Researcher: This site on arsenate reductase (glutaredoxin) mixes arginines and lysines with methionine, leucine and aromatic side chains. A binder has to cover the greasy parts while leaving each charge a partner or access to water. We are comparing variants of an antibody Fv, numbered sequentially along each chain.

The target is: MKKIYHLGSCSTCKRILKELEPLDGVALQEIKTEPITADQLEAMKNRAGSYENLFSRRAMLFRQKELHKKKLTENDYKNLILEHYTFLKRPVILLEDKIFIGNSKKVVNAAKGILHS

The starting design is: VH: EVQLVQSGAEVKKPGASVKVSCKASGYTYTDLQTHWVRQAPGQGLEWIGGIDPYFGYPKYRQKFQGRVTMTADTSTSTVYMELSSLRSEDTAVYYCARYGYIYEGGGEHTAIDVWGQGTLVTVSS VL: DVQVTQSPSSLSASVGDRVTITCRSSQSLSDSVVGNLRSWYLHKPGKAPQLLIYEASNRASGVPDRFSGSGSGTDFTLTISSLQPEDFATYYCMQLGYYPLTFGQGTKVEIK

This is the structural model for those sequences.
């Protein structure tokens, strides 16, 4: 299974998708217009090791909800990501049993190497 | 072109209400928050509050809580700020502004980056 | 509430001068992501505020390279390396990391 979860309004996601071309055989899901499901998130979590590893502290709602003042559990991270697409780190790149999360050059280069090997 | 266009100047009496509109164009306004900032004559900038039009989460500065309401109309890409029980000290230029993400240098950054032209609200008896 | 204090409140300078404006927050902002959410704005009478610097040190698109931002912790600065006639304005710092969002009181820059 080869799949990328991305956000259409995020130009960094757009740049990464362009950098990863060709994307033949890779499914794309735009997470605002096609919200992720609990099963999709669990599949990400099983590769990432935790829901916390998928959770974005850069989301504007993180500050607005004052979540930086709370001790969040795994169930909290799961529920927040499912309720508000902005809490999912982006992009999330699934290549078989591997996951690549976020926009760092190291992560993107690793995903590119696996995708085109 | 990203633009925020506000409704025109208003003159109100103490105790009345004012509703200022802020129409977004050149971006999908549900992707970003809209915030309101005012400047009274001879004063600095003062944040009033903001609203996320997609999630529907308004946040207001405490001093305006109970007097301000921010709403969004998705069909017209317009955010409204209504301020009630007006006082003379509410005389100010009211700005709407876009608060969201800037995607430069390979990163995701946050700022209030685009402002409306301002709406003068004058409260006088 | 996080209060933000600017210094100086006003200054007079000549074209070509180096100008530095400082901004200090009322509490230590220890979070590496949220604590860097500081911006600088230029505001002229009758105009909308203009973003100069975002996230403490990043220059906004179209802003000349004579403008730079720096700082960490509680202290942030805006520097104009060579003041130009169009730089006559009031400058505001802002913190965006914690609600309520707050501005400094402003620094009026007057050109001699």
């Amino acid at each position: 299974m080869k799949k990328i979860y991305h956000l259409g309004s995020c130009s960094t996601c757009k740049r990464i998708l362009k950098e990863l071309e060709p994307l033949d055989g890779v499914a794309l899901q735009e997470i605002k217009t096609e919200p992720i499901t609990a099963d999709q998130l669990e599949a990400m979590k099983n590769r990432a090791g935790s829901y916390e590893n998928l959770f974005s502290r850069r989301a504007m709602l993180f500050r607005q909800k004052e979540l930086h003042k709370k001790k969040l559990t795994e169930n909290d991270y799961k529920n927040l990501i499912l309720e508000h697409y902005t809490f999912l780190k982006r992009p999330v790149i699934l290549l078989e049993d591997k996951i690549f999360i976020g926009n760092s050059k190291k992560v993107v280069n690793a995903a590119k190497g696996i995708l085109h090997s | 072109e990203v633009q925020l266009v506000q409704s025109g100047a208003e003159v109100k009496k103490p105790g009345a209400s004012v509703k200022v509109s802020c129409k977004a164009s050149g971006y999908t306004y549900t992707d970003l928050q809209t915030h309101w900032v005012r400047q009274a004559p001879g004063q600095g900038l003062e944040w009033i509050g903001g609203i996320d039009p997609y999630f529907g989460y308004p946040k207001y500065r405490q001093k305006f809580q109970g007097r301000v309401t921010m709403t969004a109309d998705t069909s017209t890409s317009t955010v409204y700020m209504e301020l009630s029980s007006l006082r003379s000290e509410d005389t100010a230029v009211y700005y709407c502004a876009r608060y969201g993400y800037i995607y430069e240098g390979g990163g995701e950054h946050t700022a209030i980056d685009v402002w409306g032209q301002g709406t003068l609200v004058t409260v006088s008896s | 509430d996080v209060q933000v204090t600017q210094s100086p409140s006003s200054l007079s300078a000549s074209v070509g001068d180096r100008v530095t404006i400082t901004c200090r927050s009322s509490q230590s902002l220890s979070d590496s992501v949220v604590g860097n959410l500081r911006s600088w704005y230029l505001h002229k009478p009758g105009k909308a505020p203009q973003l100069l610097i975002y996230e403490a040190s990043n220059r906004a698109s179209g802003v000349p390279d004579r403008f730079s931002g720096s700082g960490s912790g509680t202290d942030f600065t805006l520097t104009i390396s060579s003041l130009q006639p169009e730089d006559f304005a009031t400058y505001y710092c802002m913190q965006l990391g914690y609600y309520p969002l707050t501005f400094g009181q402003g620094t009026k820059v007057e050109i001699k």

Modeller: Every structure and outcome here reflects a computational model's picture of the interface, and none is an experimental measurement. Each step is made on the best design so far, called the template, and compared with it.

Researcher: What happens with VH Tyr54 to Glu, in CDR-H2?

Modeller: Computed binding goes down sharply. The tyrosine lies against target Lys32 and Tyr85, while the variant cannot be placed reliably. Glutamate could in principle pair with the lysine, but a broad ring seems to matter more here.

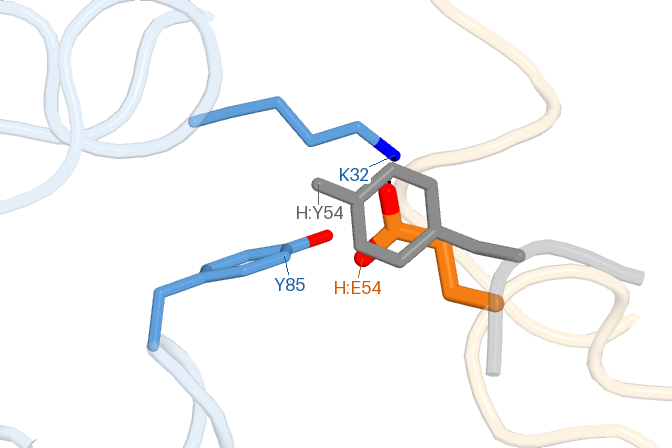
VH Tyr54 to Glu near target Lys32 and Tyr85, with the old side chain gray, the new one orange and target residues blue. The close-ups each come from a single predicted structure, whose polar contacts are dashed; a bond that most other predictions lack is treated as absent in the text.

Researcher: And VL Val33 to Gln together with VL Tyr99 to Asn?

Modeller: That is a far poorer predicted binder. In the template, Val33 of CDR-L1 touches target Arg58, and Tyr99 of CDR-L3 covers target Arg63 and Gln64. No dependable complex emerges for the variant. The amides may supply too little nonpolar surface, though their effects cannot be separated.

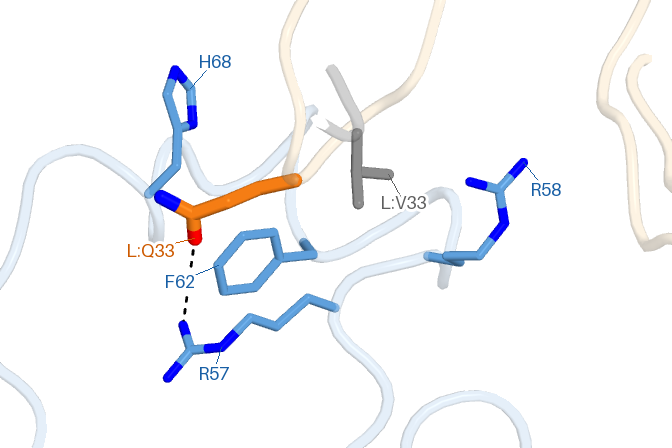
VL Val33 to Gln, with target Arg57, Arg58, Phe62 and His68.

Researcher: How does VH Tyr54 to Trp fare?

Modeller: It is predicted to improve binding and becomes the template. Tryptophan meets the same target residues, Lys32 and Tyr85. Its larger ring system probably covers the lysine's hydrocarbon stem and the neighbouring ring more fully, which also fits the result with glutamate.

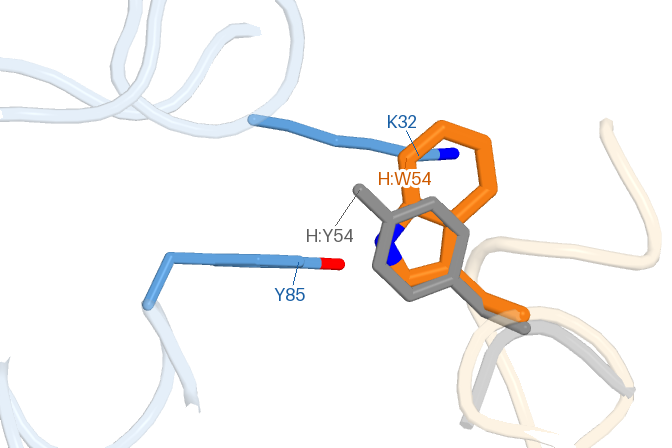
VH Tyr54 to Trp beside target Lys32 and Tyr85.

Researcher: What about VH Tyr99 to Gly, in CDR-H3?

Modeller: It underperforms badly in silico. This tyrosine rests on target Met60 and hydrogen-bonds to target Arg63. Glycine has no side chain for either job and may also loosen the loop. The variant's position on the target is uncertain.

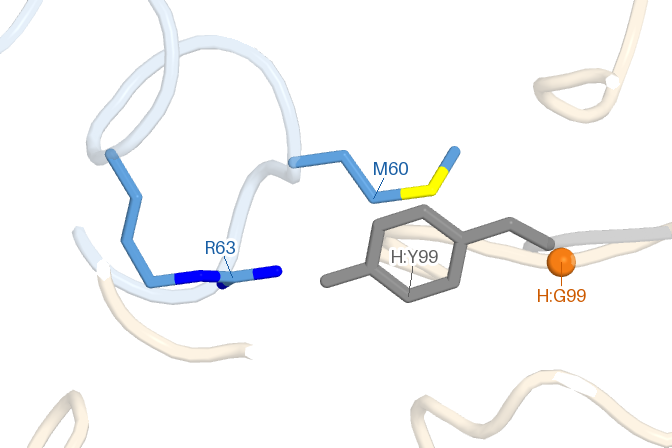
VH Tyr99 to Gly, overlaid on the template's pose, with target Met60 and Arg63.

Researcher: In the same loop, VH Tyr101 to Phe?

Modeller: The substitution is predicted to be very harmful. Both rings contact target Met60, and the variant even adds a VL Val33 contact with target Arg57 and a backbone hydrogen bond from VL Gly97 to target Arg63. These contacts do not explain the drop, but the hydroxyl appears important, since nothing else is removed.

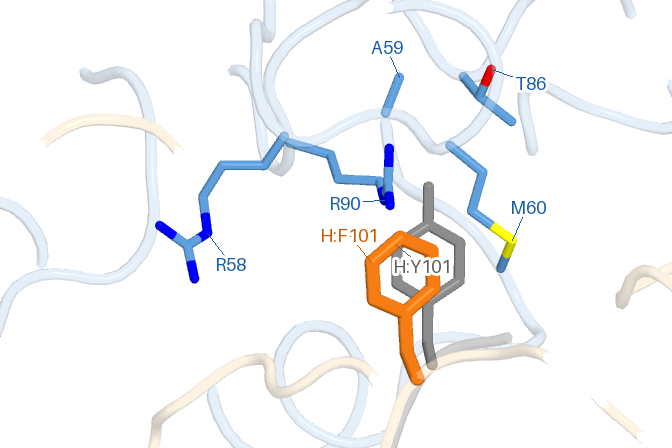
VH Tyr101 to Phe among target Arg58, Ala59, Met60 and Arg90.

Researcher: What does VH Tyr103 to Asn do?

Modeller: Computed binding goes down, so tyrosine stays. Its ring, also in CDR-H3, spans Cys10 and Ser11 of the target. Asparagine touches only Ser11 and hydrogen-bonds to it. The new bond apparently does not repay the lost coverage.

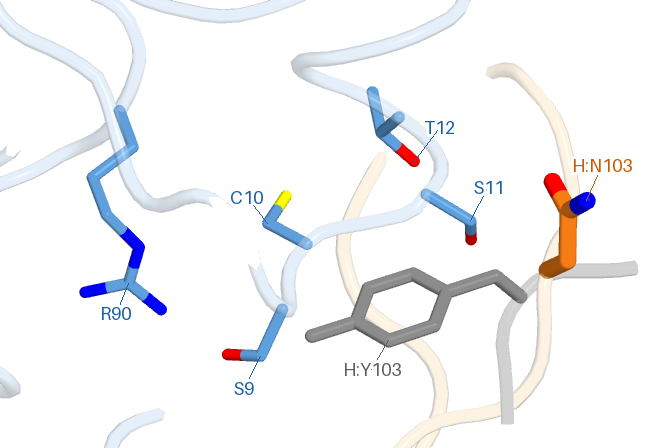
VH Tyr103 to Asn near target Ser9, Cys10, Ser11 and Thr12.

Researcher: And VH Thr110 to Leu?

Modeller: This is a much better predicted binder and takes over as the template. Threonine at this CDR-H3 position only grazes target Met60 and Arg63, whereas leucine settles against Met60, plausibly a good match between two hydrophobic side chains.

The surroundings shift too. VH Tyr101 now leans on target Arg58 and hydrogen-bonds to its backbone, and VH Glu108 bonds to the backbone of target Ser11. Meanwhile VH Lys59 loses a salt bridge to target Glu66, VH Tyr99 its hydrogen bond to target Arg63, and VH Tyr103 its contact with target Cys10. The gain may therefore reflect how the whole loop sits.

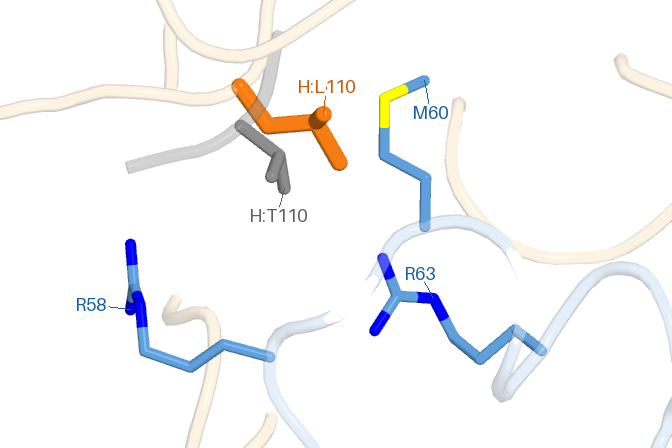
VH Thr110 to Leu, with target Arg58, Met60 and Arg63.

Researcher: How about VH Gln33 to Leu with VH Trp54 back to Tyr?

Modeller: Together they are predicted to impair binding severely, leaving no trustworthy docked arrangement. Gln33, in CDR-H1, touches target Met60 and hydrogen-bonds to target Gln64, a bond that leucine's side chain cannot make. Tyrosine already ranks below tryptophan beside target Lys32 and Tyr85, so both substitutions may contribute.

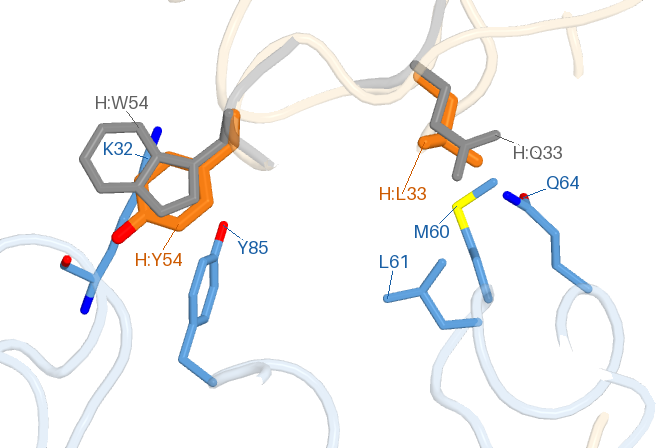
VH Trp54 to Tyr and VH Gln33 to Leu, overlaid on the template's pose, with target Lys32, Met60, Gln64 and Tyr85.

Researcher: What comes of VH Phe55 to Val plus VL Tyr99 to Leu?

Modeller: Computed binding falls steeply. Phe55, in CDR-H2, sits against target His84 and Tyr85. VL Tyr99 lies along target Arg63 and Gln64, hydrogen-bonding to the latter. The variant has no clear placement. It keeps hydrophobic side chains but gives up both rings and a hydroxyl, and either position could be responsible.

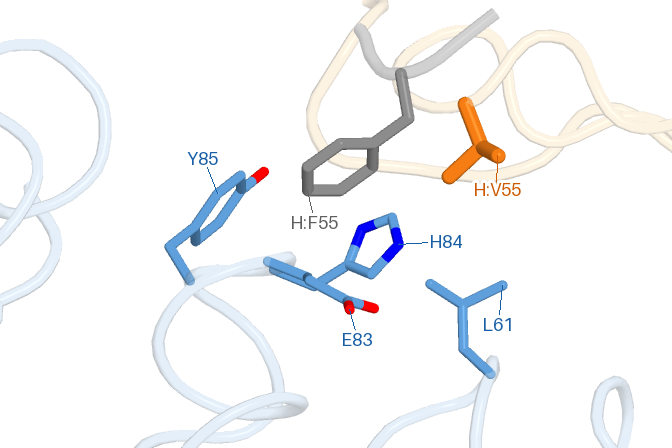
VH Phe55 to Val near target Leu61, Glu83, His84 and Tyr85.

Researcher: And VL Leu37 to Tyr, in CDR-L1?

Modeller: It underperforms the template by a wide margin in silico. Leucine only brushes target Arg63, while tyrosine presses against it and hydrogen-bonds to target Arg58. Other polar contacts appear, including a salt bridge from VH Glu108 to target Arg90. However, VL Val33 loses its packing and backbone hydrogen bond with target Arg58, and VH Glu108 releases target Ser11. The bulky ring may displace contacts worth more than those it brings.

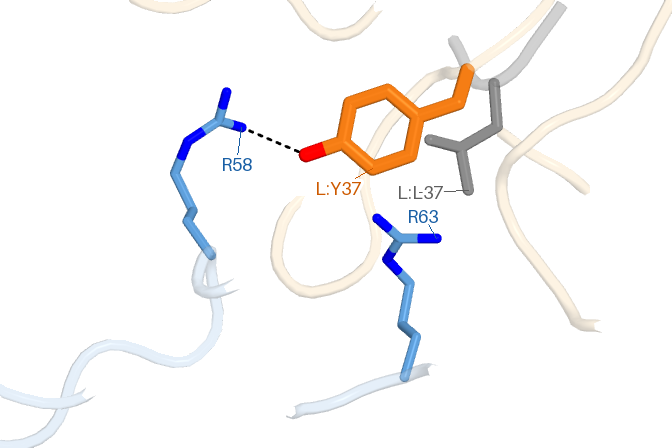
VL Leu37 to Tyr beside target Arg58 and Arg63.

Researcher: What is the result of VH Asp31 to Thr with VH Tyr101 to Pro?

Modeller: A far poorer predicted binder, with no reliable bound structure. Asp31, in CDR-H1, touches target Ser9 and forms a salt bridge with target Lys32, which neutral threonine cannot do. Tyr101 contacts target Arg58 and Met60. Proline cannot reproduce its hydrogen bond and also restricts the loop's backbone. Either loss could be costly.

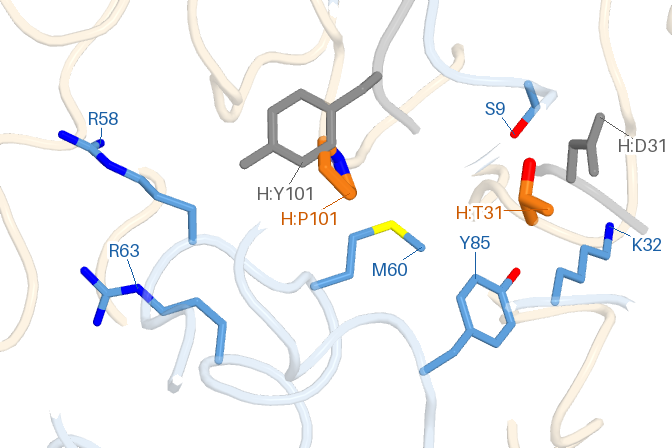
VH Asp31 to Thr and VH Tyr101 to Pro, with target Ser9, Lys32, Arg58 and Met60.

Researcher: How do VH Tyr57 to Asn and VH Glu108 to Tyr do together?

Modeller: This step is predicted to be strongly harmful. Tyr57 of CDR-H2 covers Leu61 and Gln64 on a target helix, while Glu108 of CDR-H3 touches target Cys10 and bonds to the backbone of target Ser11. The variant's contacts are too uncertain to read, so lost helix coverage and lost negative charge both remain possible causes.

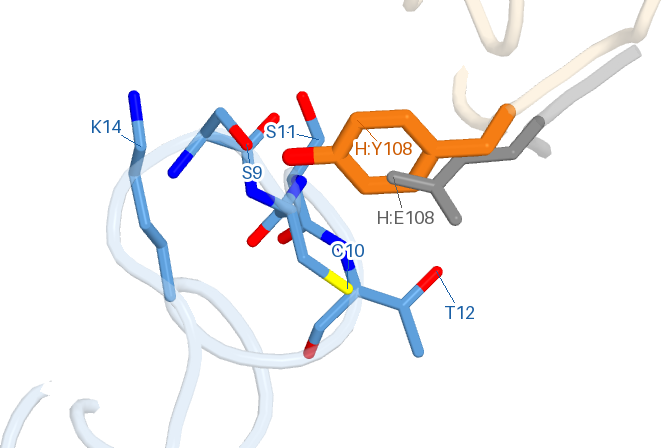
VH Glu108 to Tyr, overlaid on the template's pose, with target Cys10, Ser11, Thr12 and Lys14.

Researcher: And VH Tyr101 to Met with VL Val34 to Pro?

Modeller: Computed binding goes far down. Methionine finds no lasting contact, whereas tyrosine holds target Arg58 and Met60. In CDR-L1, proline keeps valine's contact with target Arg58 but loses target Arg63. VL Val33 also lets go of Arg58, although VH Tyr99 and VL Leu96 gain hydrogen bonds to Arg63. A looser grip around Arg58 is a plausible cause, but it cannot be assigned to one substitution.

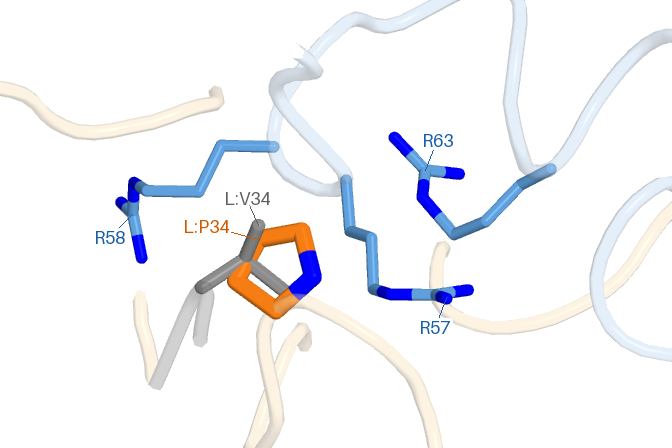
VL Val34 to Pro near target Arg57, Arg58 and Arg63.

Researcher: What about VH Tyr99 to Leu with VL Val33 to Tyr?

Modeller: The pair is predicted to impair binding greatly, and the Fv finds no convincing position. In the template, VH Tyr99 touches target Met60, and VL Val33 fits against target Arg57 and Arg58, with a backbone hydrogen bond to the latter. Leucine may match the methionine less well here, or the new ring may crowd the arginines.

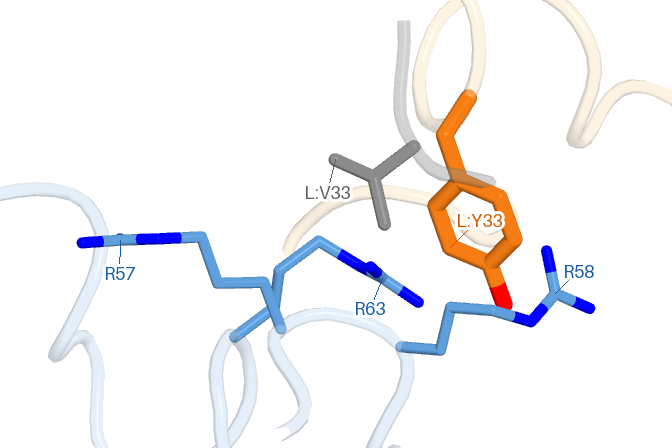
VL Val33 to Tyr, overlaid on the template's pose, with target Arg57, Arg58 and Arg63.

Researcher: What does VH Tyr101 to Gln give?

Modeller: It underperforms heavily in silico. Glutamine hydrogen-bonds to target Arg90, but gives up tyrosine's packing against target Arg58 and Met60 and its bond to the Arg58 backbone. VL Glu55 gains a salt bridge to Arg58, while VL Val33 stops packing there. Taken with phenylalanine, this suggests that the position needs ring and hydroxyl together.

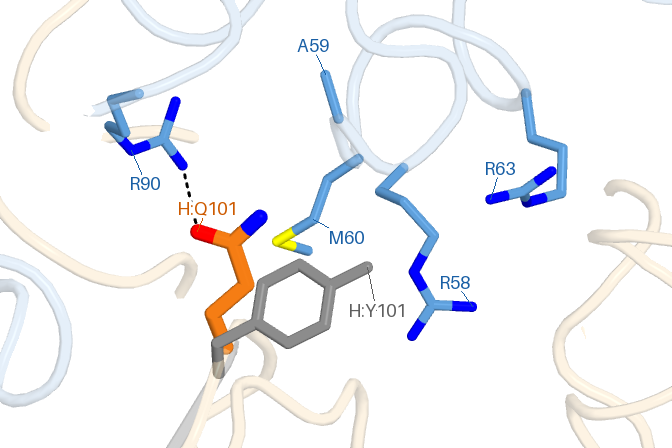
VH Tyr101 to Gln among target Arg58, Met60, Arg63 and Arg90.

Researcher: How about VH Phe55 to Ser with VL Gly97 to Leu?

Modeller: Computed binding goes up, and both enter the template. Serine scarcely reaches target His84, where phenylalanine covers both His84 and Tyr85. In CDR-L3, leucine lies against target Arg63 in place of glycine's backbone hydrogen bond. Target His84 gains a hydrogen bond with VH Asp52 and contact with VH Trp54, and VH Tyr57 reaches target Lys65. In exchange, VH Tyr101 leaves target Met60, VH Glu108 loses its bond to target Ser11, and VL Val34 leaves target Arg58.

Serine may make room for its neighbours, or leucine may add enough useful surface to offset the missing ring. Neither appears alone, so the credit belongs to the pair.

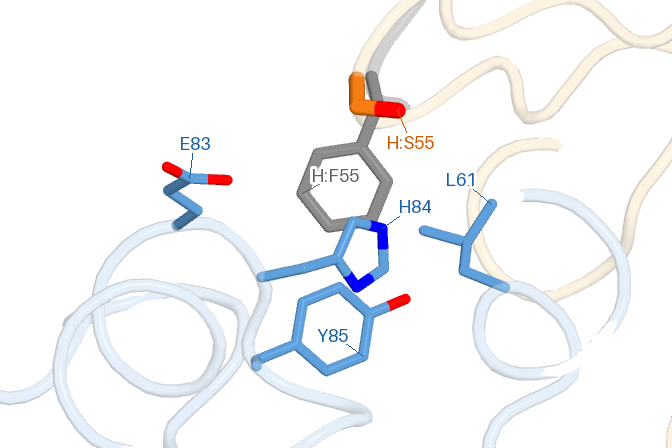
VH Phe55 to Ser near target Leu61, Glu83, His84 and Tyr85.

Researcher: And VH Gly100 to Leu?

Modeller: That is predicted to be highly harmful. This CDR-H3 glycine lies just at the edge of target Met60, and with leucine the complex is poorly defined. There may be no room for a side chain, or the loop may need a backbone shape that favors glycine.

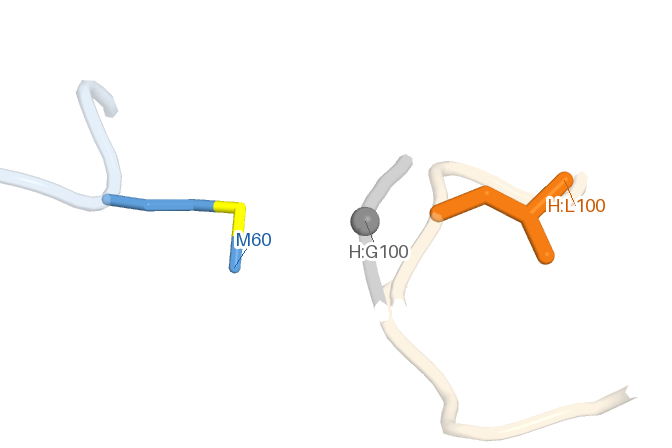
VH Gly100 to Leu, overlaid on the template's pose, with target Met60.

Researcher: Which design ranks highest overall?

Modeller: The one carrying VH Tyr54 to Trp, VH Phe55 to Ser, VH Thr110 to Leu and VL Gly97 to Leu. It is a far better predicted binder than the start, and its interface is modelled with confidence.

Its sequence is: VH: EVQLVQSGAEVKKPGASVKVSCKASGYTYTDLQTHWVRQAPGQGLEWIGGIDPWSGYPKYRQKFQGRVTMTADTSTSTVYMELSSLRSEDTAVYYCARYGYIYEGGGEHLAIDVWGQGTLVTVSS VL: DVQVTQSPSSLSASVGDRVTITCRSSQSLSDSVVGNLRSWYLHKPGKAPQLLIYEASNRASGVPDRFSGSGSGTDFTLTISSLQPEDFATYYCMQLLYYPLTFGQGTKVEIK

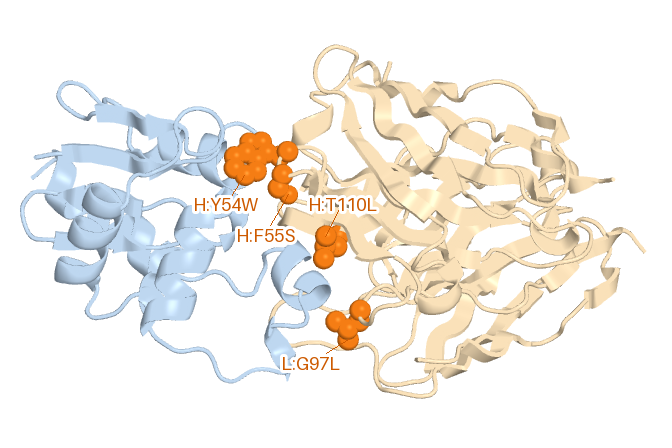
The whole final complex, with the target pale blue, the binder pale orange and side chains that differ from the start as orange spheres.

Researcher: So what does this target want from a binder?

Modeller: The predictions favor hydrophobic cover for target Met60, from leucine at VH 110 alongside VH Tyr99, and a large aromatic at VH 54 against target Lys32, His84 and Tyr85. They favor tyrosine at VH 101, to pack against target Arg58 and bond to its backbone, and at VH 103, beside target Ser11. Serine at VH 55 with leucine at VL 97 is favored as a pair.

Other contacts look worth keeping, although their evidence comes from combined substitutions. These are the acids VH Asp31 and Glu108 opposite target Lys32 and Arg90, the hydrogen bonds from VH Gln33 and VL Tyr99 to target Gln64, VH Tyr57 on the target helix, and compact VL Val33 beside target Arg57 and Arg58.

The predictions argue against an acid at VH 54, stripping the CDR-H3 tyrosines, and adding bulk at VH 100 or VL 37. They also disfavor trading established packing for a new hydrogen bond.